Fitting a minibinder to an acyl carrier protein

The surface this binder covers is a mostly helical patch on an acyl carrier protein from the Terrabacteria group. It combines nonpolar side chains, including a tryptophan and a phenylalanine, with charged arginines and glutamates. A 64-residue minibinder lies against it, making contact through two helices.

Target sequence: MPSTRMGMGTERSTHMATTAERIVKIIDDNIEIEGRSAGGALDLDRNMADAGVASADIVAFWRLVNEEFGVEISREQFAELLTPRDLVEHLDGLAA

Starting binder sequence: MSAEEKIRLLEEIAREHLREFQELARRLSRDPSISPERRAAILKRFRIFDAELFLEAYLAIQRA

Predicted structure:
Amino acid sequence: MPSTRMGMGTERSTHMATTAERIVKIIDDNIEIEGRSAGGALDLDRNMADAGVASADIVAFWRLVNEEFGVEISREQFAELLTPRDLVEHLDGLAA
Amino acid sequence: MSAEEKIRLLEEIAREHLREFQELARRLSRDPSISPERRAAILKRFRIFDAELFLEAYLAIQRA
């Protein structure tokens, strides 16, 4: 029995939410990016500071990522992950 | 904690952050796989943590 509402009734991508989907959700929930609608397409290959995200919000994002994924990305490691895609690839490597 | 002791603690923490920055810069300059443009971007991004580090220092001083 297909159900469009049942897709909402289960955890959204519960057992299989990709790292990218989880990162996009953190960004959607916590960071405003000029010229982007809530839930709109996010350019994962664009540096967040270049997209206009304030430094304080980038630091908060770093802490939220560590909390969400249960990891301890250092400030040095995070500085080397210049784009959300770099971060996603790094997190996927830890999970692999 | 006296004002002088608090200032000394803040200076020590600032010097530690500078050492971390300089170590990162040295490592990146030695890595031929990292372009000068990418090196600059990484170092610029690392500097966003200056304010976080000073906040941590301030809170540590408050607890002393």
């Amino acid at each position: 029995m297909p159900s469009t509402r049942m897709g909402m009734g289960t955890e959204r991508s519960t057992h299989m939410a990709t790292t990218a989907e989880r990162i996009v959700k953190i960004i959607d929930d916590n960071i405003e990016i000029e010229g982007r609608s809530a839930g709109g397409a996010l350019d994962l290959d664009r540096n967040m500071a270049d997209a206009g995200v304030a430094s304080a919000d980038i630091v908060a994002f770093w802490r939220l990522v560590n909390e969400e994924f249960g990891v301890e990305i250092s400030r040095e490691q995070f500085a080397e992950l210049l784009t959300p895609r770099d971060l996603v690839e790094h997190l996927d490597g830890l999970a692999a | 904690m006296s004002a002088e002791e608090k200032i000394r603690l803040l200076e020590e923490i600032a010097r530690e952050h500078l050492r971390e920055f300089q170590e990162l810069a040295r490592r990146l300059s030695r890595d031929p796989s990292i372009s000068p443009e990418r090196r600059a971007a990484i170092l610029k991004r690392f500097r966003i943590f200056d304010a976080e580090l000073f906040l941590e220092a301030y809170l540590a001083i408050q607890r002393a």

Each design makes one swap in the template, meaning the best binder so far, and is compared with it. All structures and binding effects here are computational estimates, and it would take experiments to confirm them.

The first design, I42F, is predicted to weaken binding sharply. Ile42, on the binder's second helix, rests against the target's Ala79, Glu80 and Leu82. With phenylalanine there, the binder has no reliable placement on the target. Both side chains are hydrophobic, so the likely problem is shape: a broad, rigid ring may not fit where the compact isoleucine does.

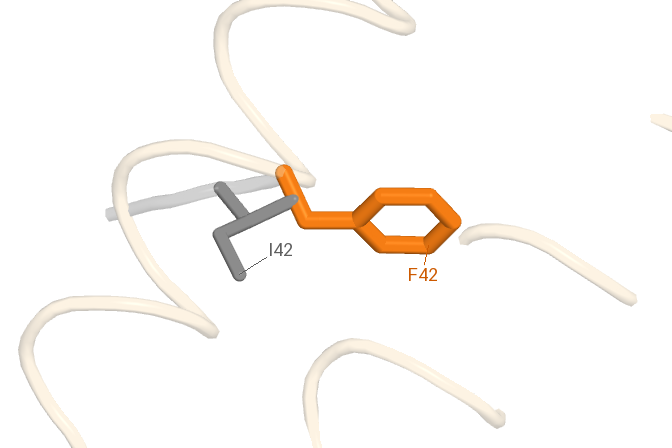
I42F with the old binder laid onto the new pose, the old side chain in gray and the new in orange; target residues, blue in these close-ups, are too distant to appear here. These views use one predicted model apiece and draw its polar contacts as dashes; the text counts only contacts that most of the models share.

E56G, farther along the same helix, is computed to be strongly unfavorable. The binder's Glu56 forms a salt bridge with the target's Arg63, and the glycine design yields no trustworthy complex. Glycine removes the negative charge and also tends to destabilize helices, so either effect could be responsible.

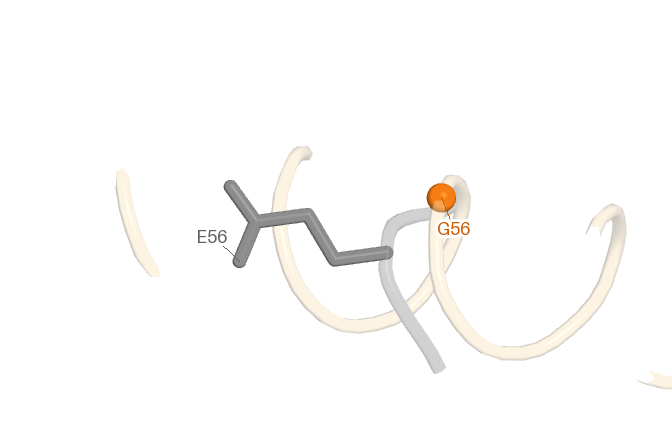
E56G with the old binder overlaid on the new pose and no target residue near enough to draw.

On the first helix, R27K brings a large predicted loss of binding. Arg27 pairs with the target's Glu76 and Glu80, and with lysine the binding arrangement becomes uncertain. Lysine keeps the positive charge, which suggests that geometry matters too. Arginine's wide guanidinium group can span neighboring carboxylates more readily than lysine's single amino group.

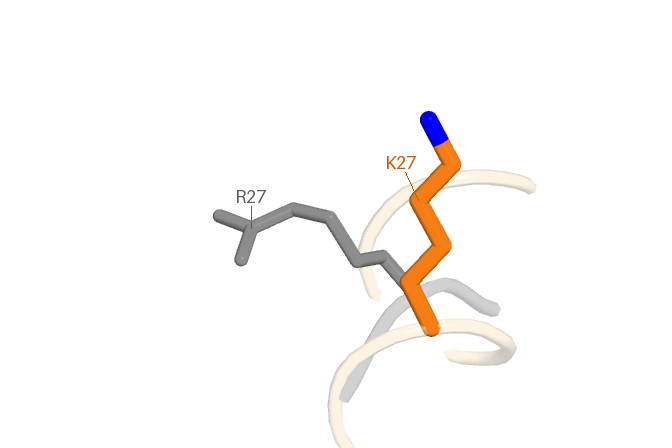
R27K, with the old binder superimposed on the new pose and no target residue in drawing range.

The swap F49Y is predicted to make binding much weaker. Phe49, on the second helix, lies against the target's Val59, Trp62, Arg75 and Phe78. Tyrosine adds only a hydroxyl, yet the binder no longer settles into a dependable position. One possible reason is the cost of placing a polar group in largely nonpolar surroundings.

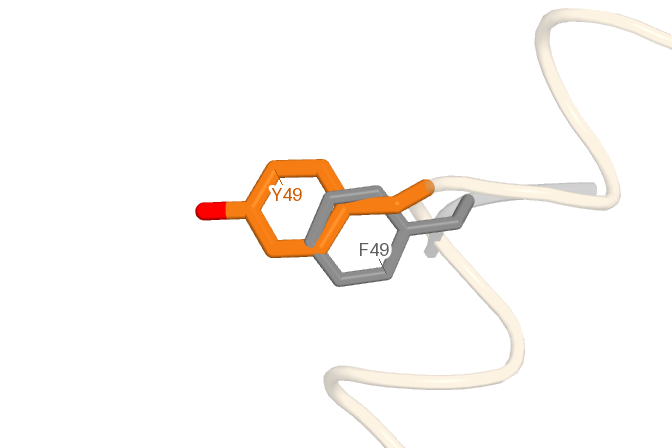
F49Y in an overlay of the old binder on the new pose, without target residues close enough to show.

L24D is computed to be highly unfavorable. Leu24, on the first helix, touches the target's Glu76, and the aspartate design has no well-defined bound structure. The swap trades a nonpolar contact for a negative charge near Glu76 and Glu80, so repulsion is a plausible cause.

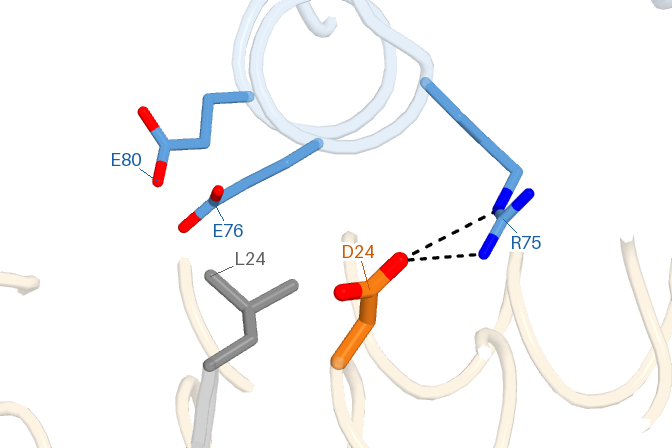
L24D beside the target's Arg75, Glu76 and Glu80.

R45M is predicted to strengthen binding greatly. Arg45, on the second helix, hydrogen-bonds to the backbone of the target's Phe78 and Leu82 and leans on both residues and on Ala79. Methionine gives up those hydrogen bonds, keeps Ala79 and reaches the target's Ile58. A flexible, uncharged chain may suit this hydrophobic spot better than a charged group that must shed water to enter it.

The surrounding interface shifts as well. The binder's Lys44 and Asp50 gain salt bridges with the target's Asp50 and Arg75, respectively, and its Phe49 takes over from Ile48 in touching the target's Ile58. The binder's Glu52 loses its contact with Trp62 and its salt bridge with Arg63. The benefit may come from this whole rearrangement, and the R45M design becomes the template.

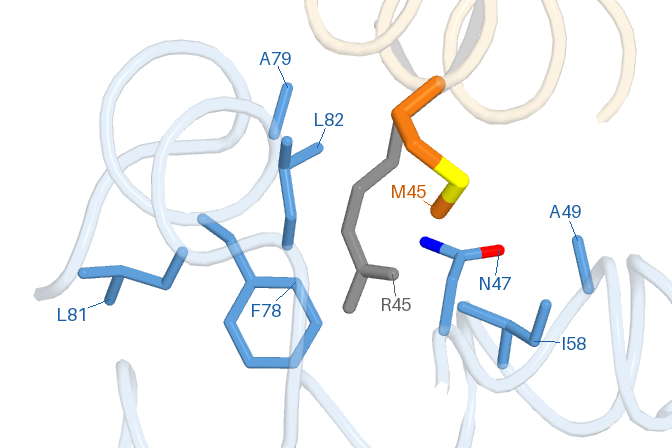
R45M among target residues including Ile58, Phe78, Ala79 and Leu82.

Made on this template, I42Y is computed to be very unfavorable. In place of Ile42's fit against the target's Ala79, Glu80 and Leu82, there is no convincing bound arrangement. Tyrosine and phenylalanine fare alike here, supporting the idea that this position has too little room for an aromatic ring.

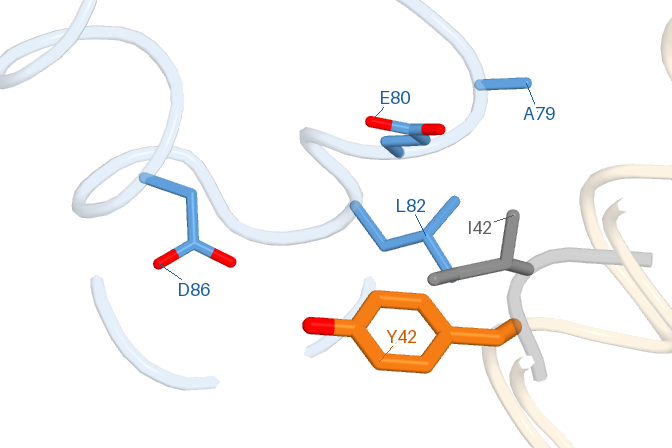
I42Y with the target's Ala79, Glu80, Leu82 and Asp86.

With F46D, predicted binding weakens steeply. Phe46, on the second helix, covers the target's Arg75, Glu76 and Ala79, and the aspartate design cannot be placed with confidence. A nearby arginine might seem to invite an acid, but the ring probably relies on the hydrocarbon portions of these side chains. Aspartate removes that cover and brings a like charge toward Glu76.

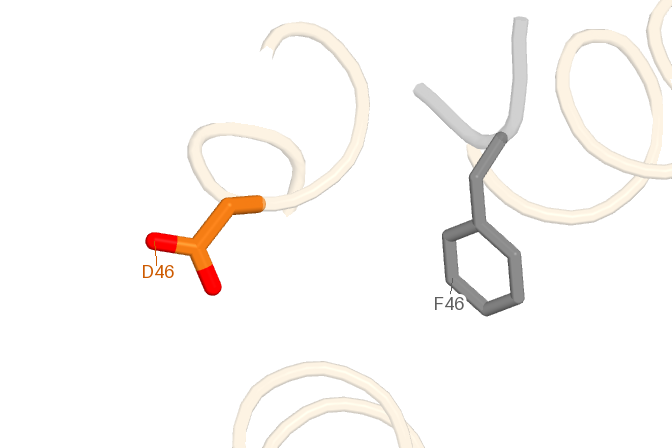
F46D with the old binder laid over the new pose and no target residue close enough to include.

E52F is expected to weaken binding substantially. In the template, Glu52 on the second helix hydrogen-bonds to the target's Ser55 and sits against Ser55, Ala56 and Val59. Phenylalanine still meets Ala56 and Val59 but loses Ser55 altogether. The added hydrophobic surface apparently cannot make up for the lost polar interaction.

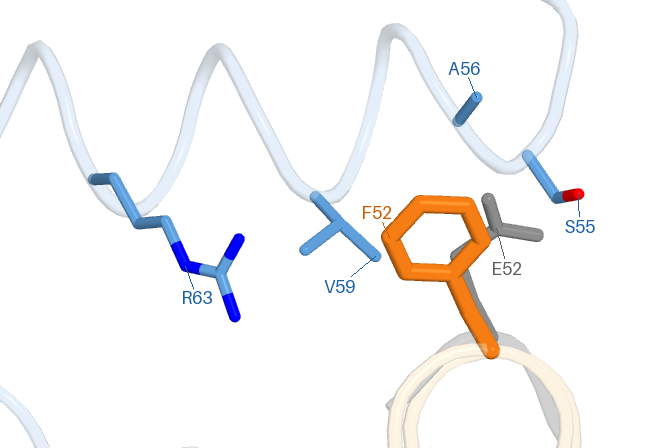
E52F next to the target's Ser55, Ala56, Val59 and Arg63.

M45L comes out as strongly unfavorable in the computation. Met45 touches the target's Ile58 and Ala79, whereas leucine touches Ala79 and Leu82. The binder's Leu24 also loses contact with the target's Glu76. Being nonpolar therefore seems insufficient at position 45. Of arginine, methionine and leucine, only methionine meets Ile58, perhaps because it combines a neutral side chain with unbranched reach.

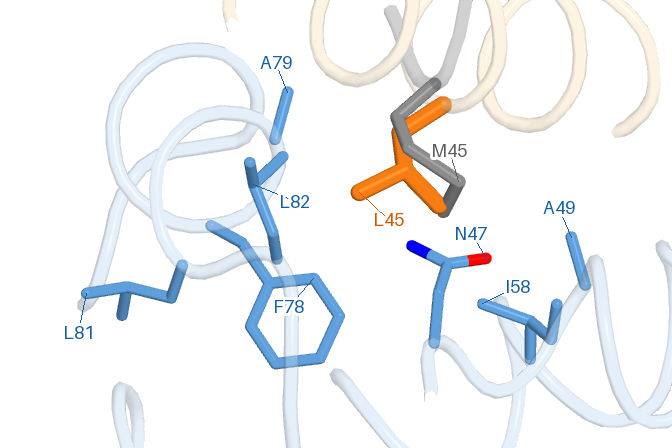
M45L with nearby target residues, among them Ile58, Phe78, Ala79 and Leu82.

The A41I design is predicted to weaken binding. Ala41, on the second helix, contacts Leu82 in a target loop, and isoleucine contacts the same residue without gaining a partner. The contacts do not explain the loss, though isoleucine's extra bulk or lower preference for helices could contribute.

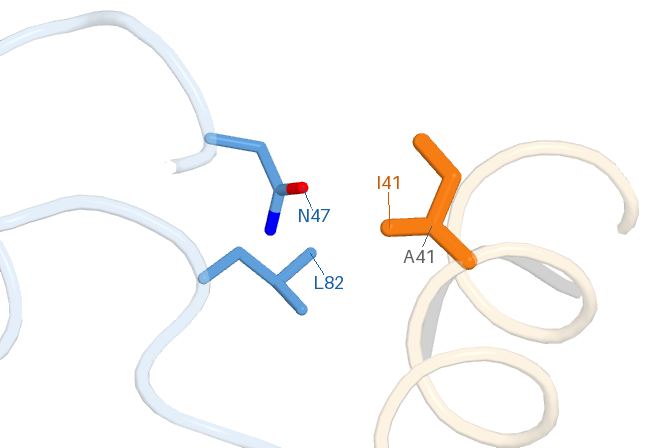
A41I near the target's Asn47 and Leu82.

F46E is computed to be unfavorable by a wide margin. Once glutamate replaces the ring that lies over the target's Arg75, Glu76 and Ala79, no reliable complex emerges. Glutamate is longer than aspartate but does not rescue the position, suggesting that an acid is a poor substitute for the ring at either length.

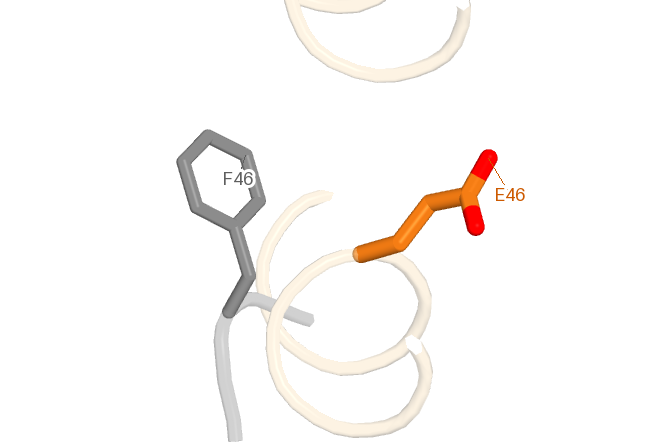
F46E, showing the old binder aligned to the new pose, with no target residue near enough to appear.

F46L is predicted to weaken binding considerably. Leucine keeps the contact with the target's Ala79 but loses Arg75 and Glu76, and the binder's Met45 and Phe49 both lose touch with the target's Ile58. Since leucine is also hydrophobic, the breadth of the phenylalanine ring probably matters, both for its own contacts and for positioning its neighbors.

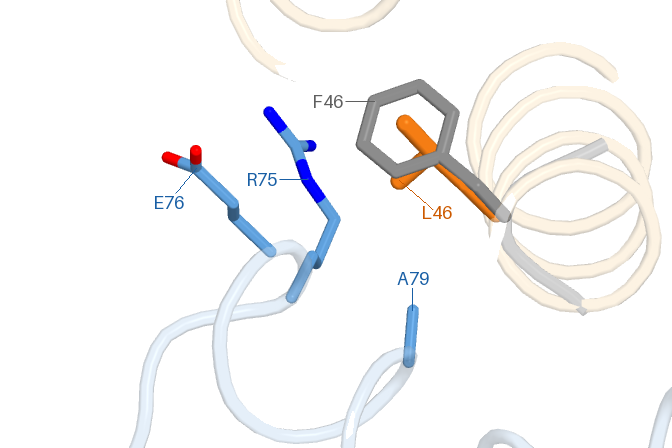
F46L against the target's Arg75, Glu76 and Ala79.

The swap F49I is computed to be favorable. In the template, Phe49 contacts the target's Ile58, Val59, Trp62, Arg75 and Phe78. Isoleucine lets go of Ile58 and Val59, keeps the others and adds Ala79, while the binder's Leu53 gains a contact with Arg75. The smaller side chain may let this stretch of helix sit more comfortably against the target. This design, carrying R45M and F49I, becomes the template.

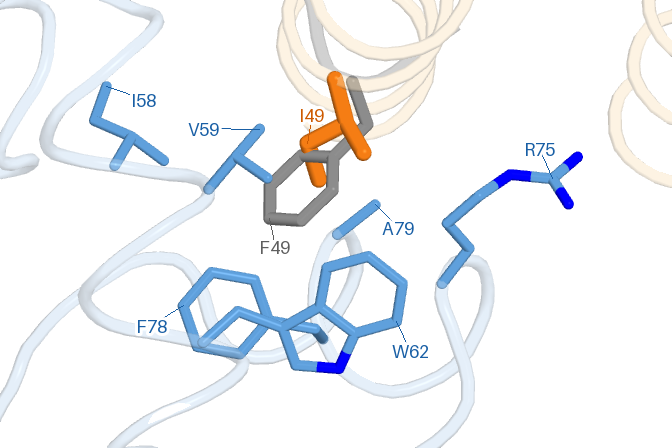
F49I surrounded by the target's Ile58, Val59, Trp62, Arg75, Phe78 and Ala79.

I49Y is predicted to weaken binding. Tyrosine retains isoleucine's partners on the target, Trp62, Arg75, Phe78 and Ala79, and adds Ile58 and Val59, so lost contacts cannot explain the result. With Met45 present, isoleucine outperforms both aromatic residues, which suggests that a compact fit counts for more here than touching additional residues.

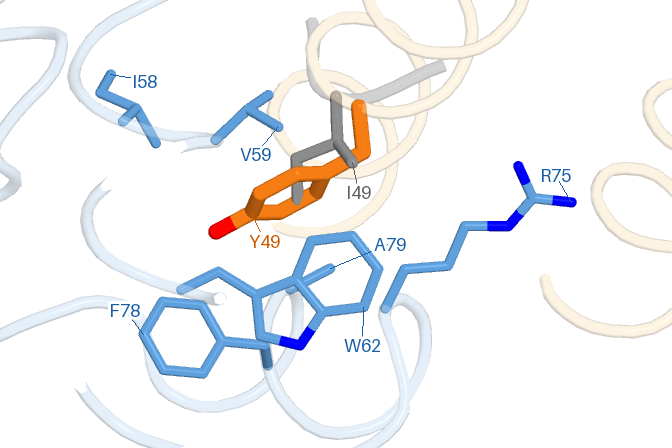
I49Y with the target's Ile58, Val59, Trp62, Arg75, Phe78 and Ala79.

F46L, now made alongside Ile49, is computed to be strongly unfavorable. Phe46 still covers the target's Arg75, Glu76 and Ala79 in the template, and this time the leucine design has no dependable bound position. The preference for the ring appears to hold whether the binder has phenylalanine or isoleucine at position 49.

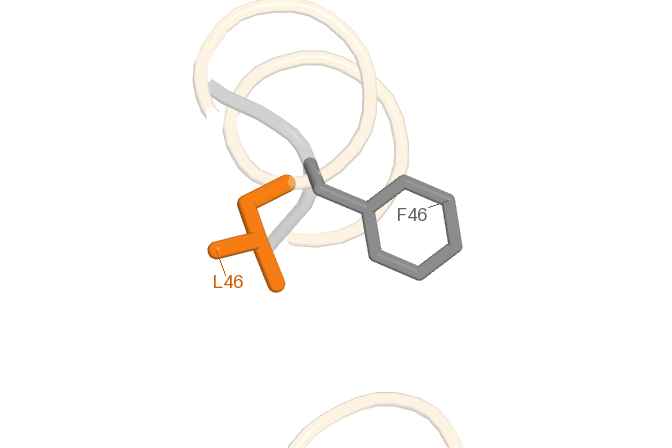
F46L in the Ile49 template, with the old binder laid onto the new pose and no target residue within drawing distance.

The best design overall combines R45M and F49I. It has a confidently modelled interface and is predicted to bind much more strongly than the starting binder.

Final binder sequence: MSAEEKIRLLEEIAREHLREFQELARRLSRDPSISPERRAAILKMFRIIDAELFLEAYLAIQRA

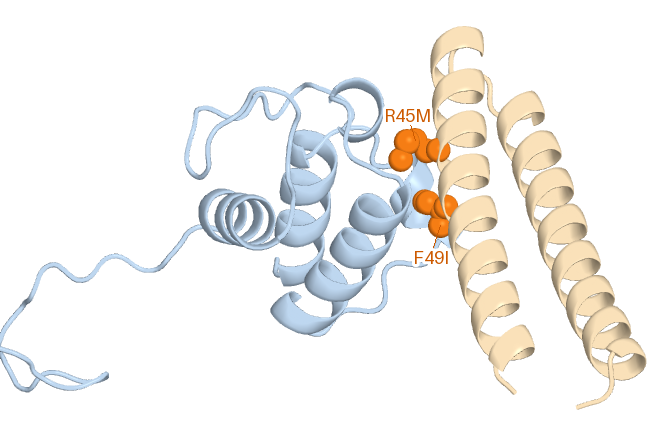
The whole final complex, with the target in pale blue, the binder in pale orange and the side chains changed by R45M and F49I as orange spheres.

For this target, the predictions favor a nonpolar core on the binder's second helix, with a particular shape at each position. Ile42 supplies a compact side chain against the target's Ala79, Glu80 and Leu82. Met45 offers flexible, uncharged reach to Ile58 and Ala79. Phe46 spreads a ring over Arg75, Glu76 and Ala79, and Ile49 fits a branched aliphatic group against Trp62, Arg75, Phe78 and Ala79. Beside this core, a small alanine is preferred to isoleucine at binder position 41.

Around the core, the predictions favor keeping the binder's Arg27 opposite Glu76 and Glu80, Leu24 against Glu76, Glu52 hydrogen-bonded to Ser55, and Glu56 paired with Arg63. The binder's Glu20, Arg38, Lys44 and Asp50 form further modelled salt bridges, although no swap tests them directly. The choices computed to be worth avoiding in the binder are aromatic rings at 42, 49 and 52, acids at 24 and 46, leucine at 45 or 46, arginine at 45, lysine at 27 and glycine at 56.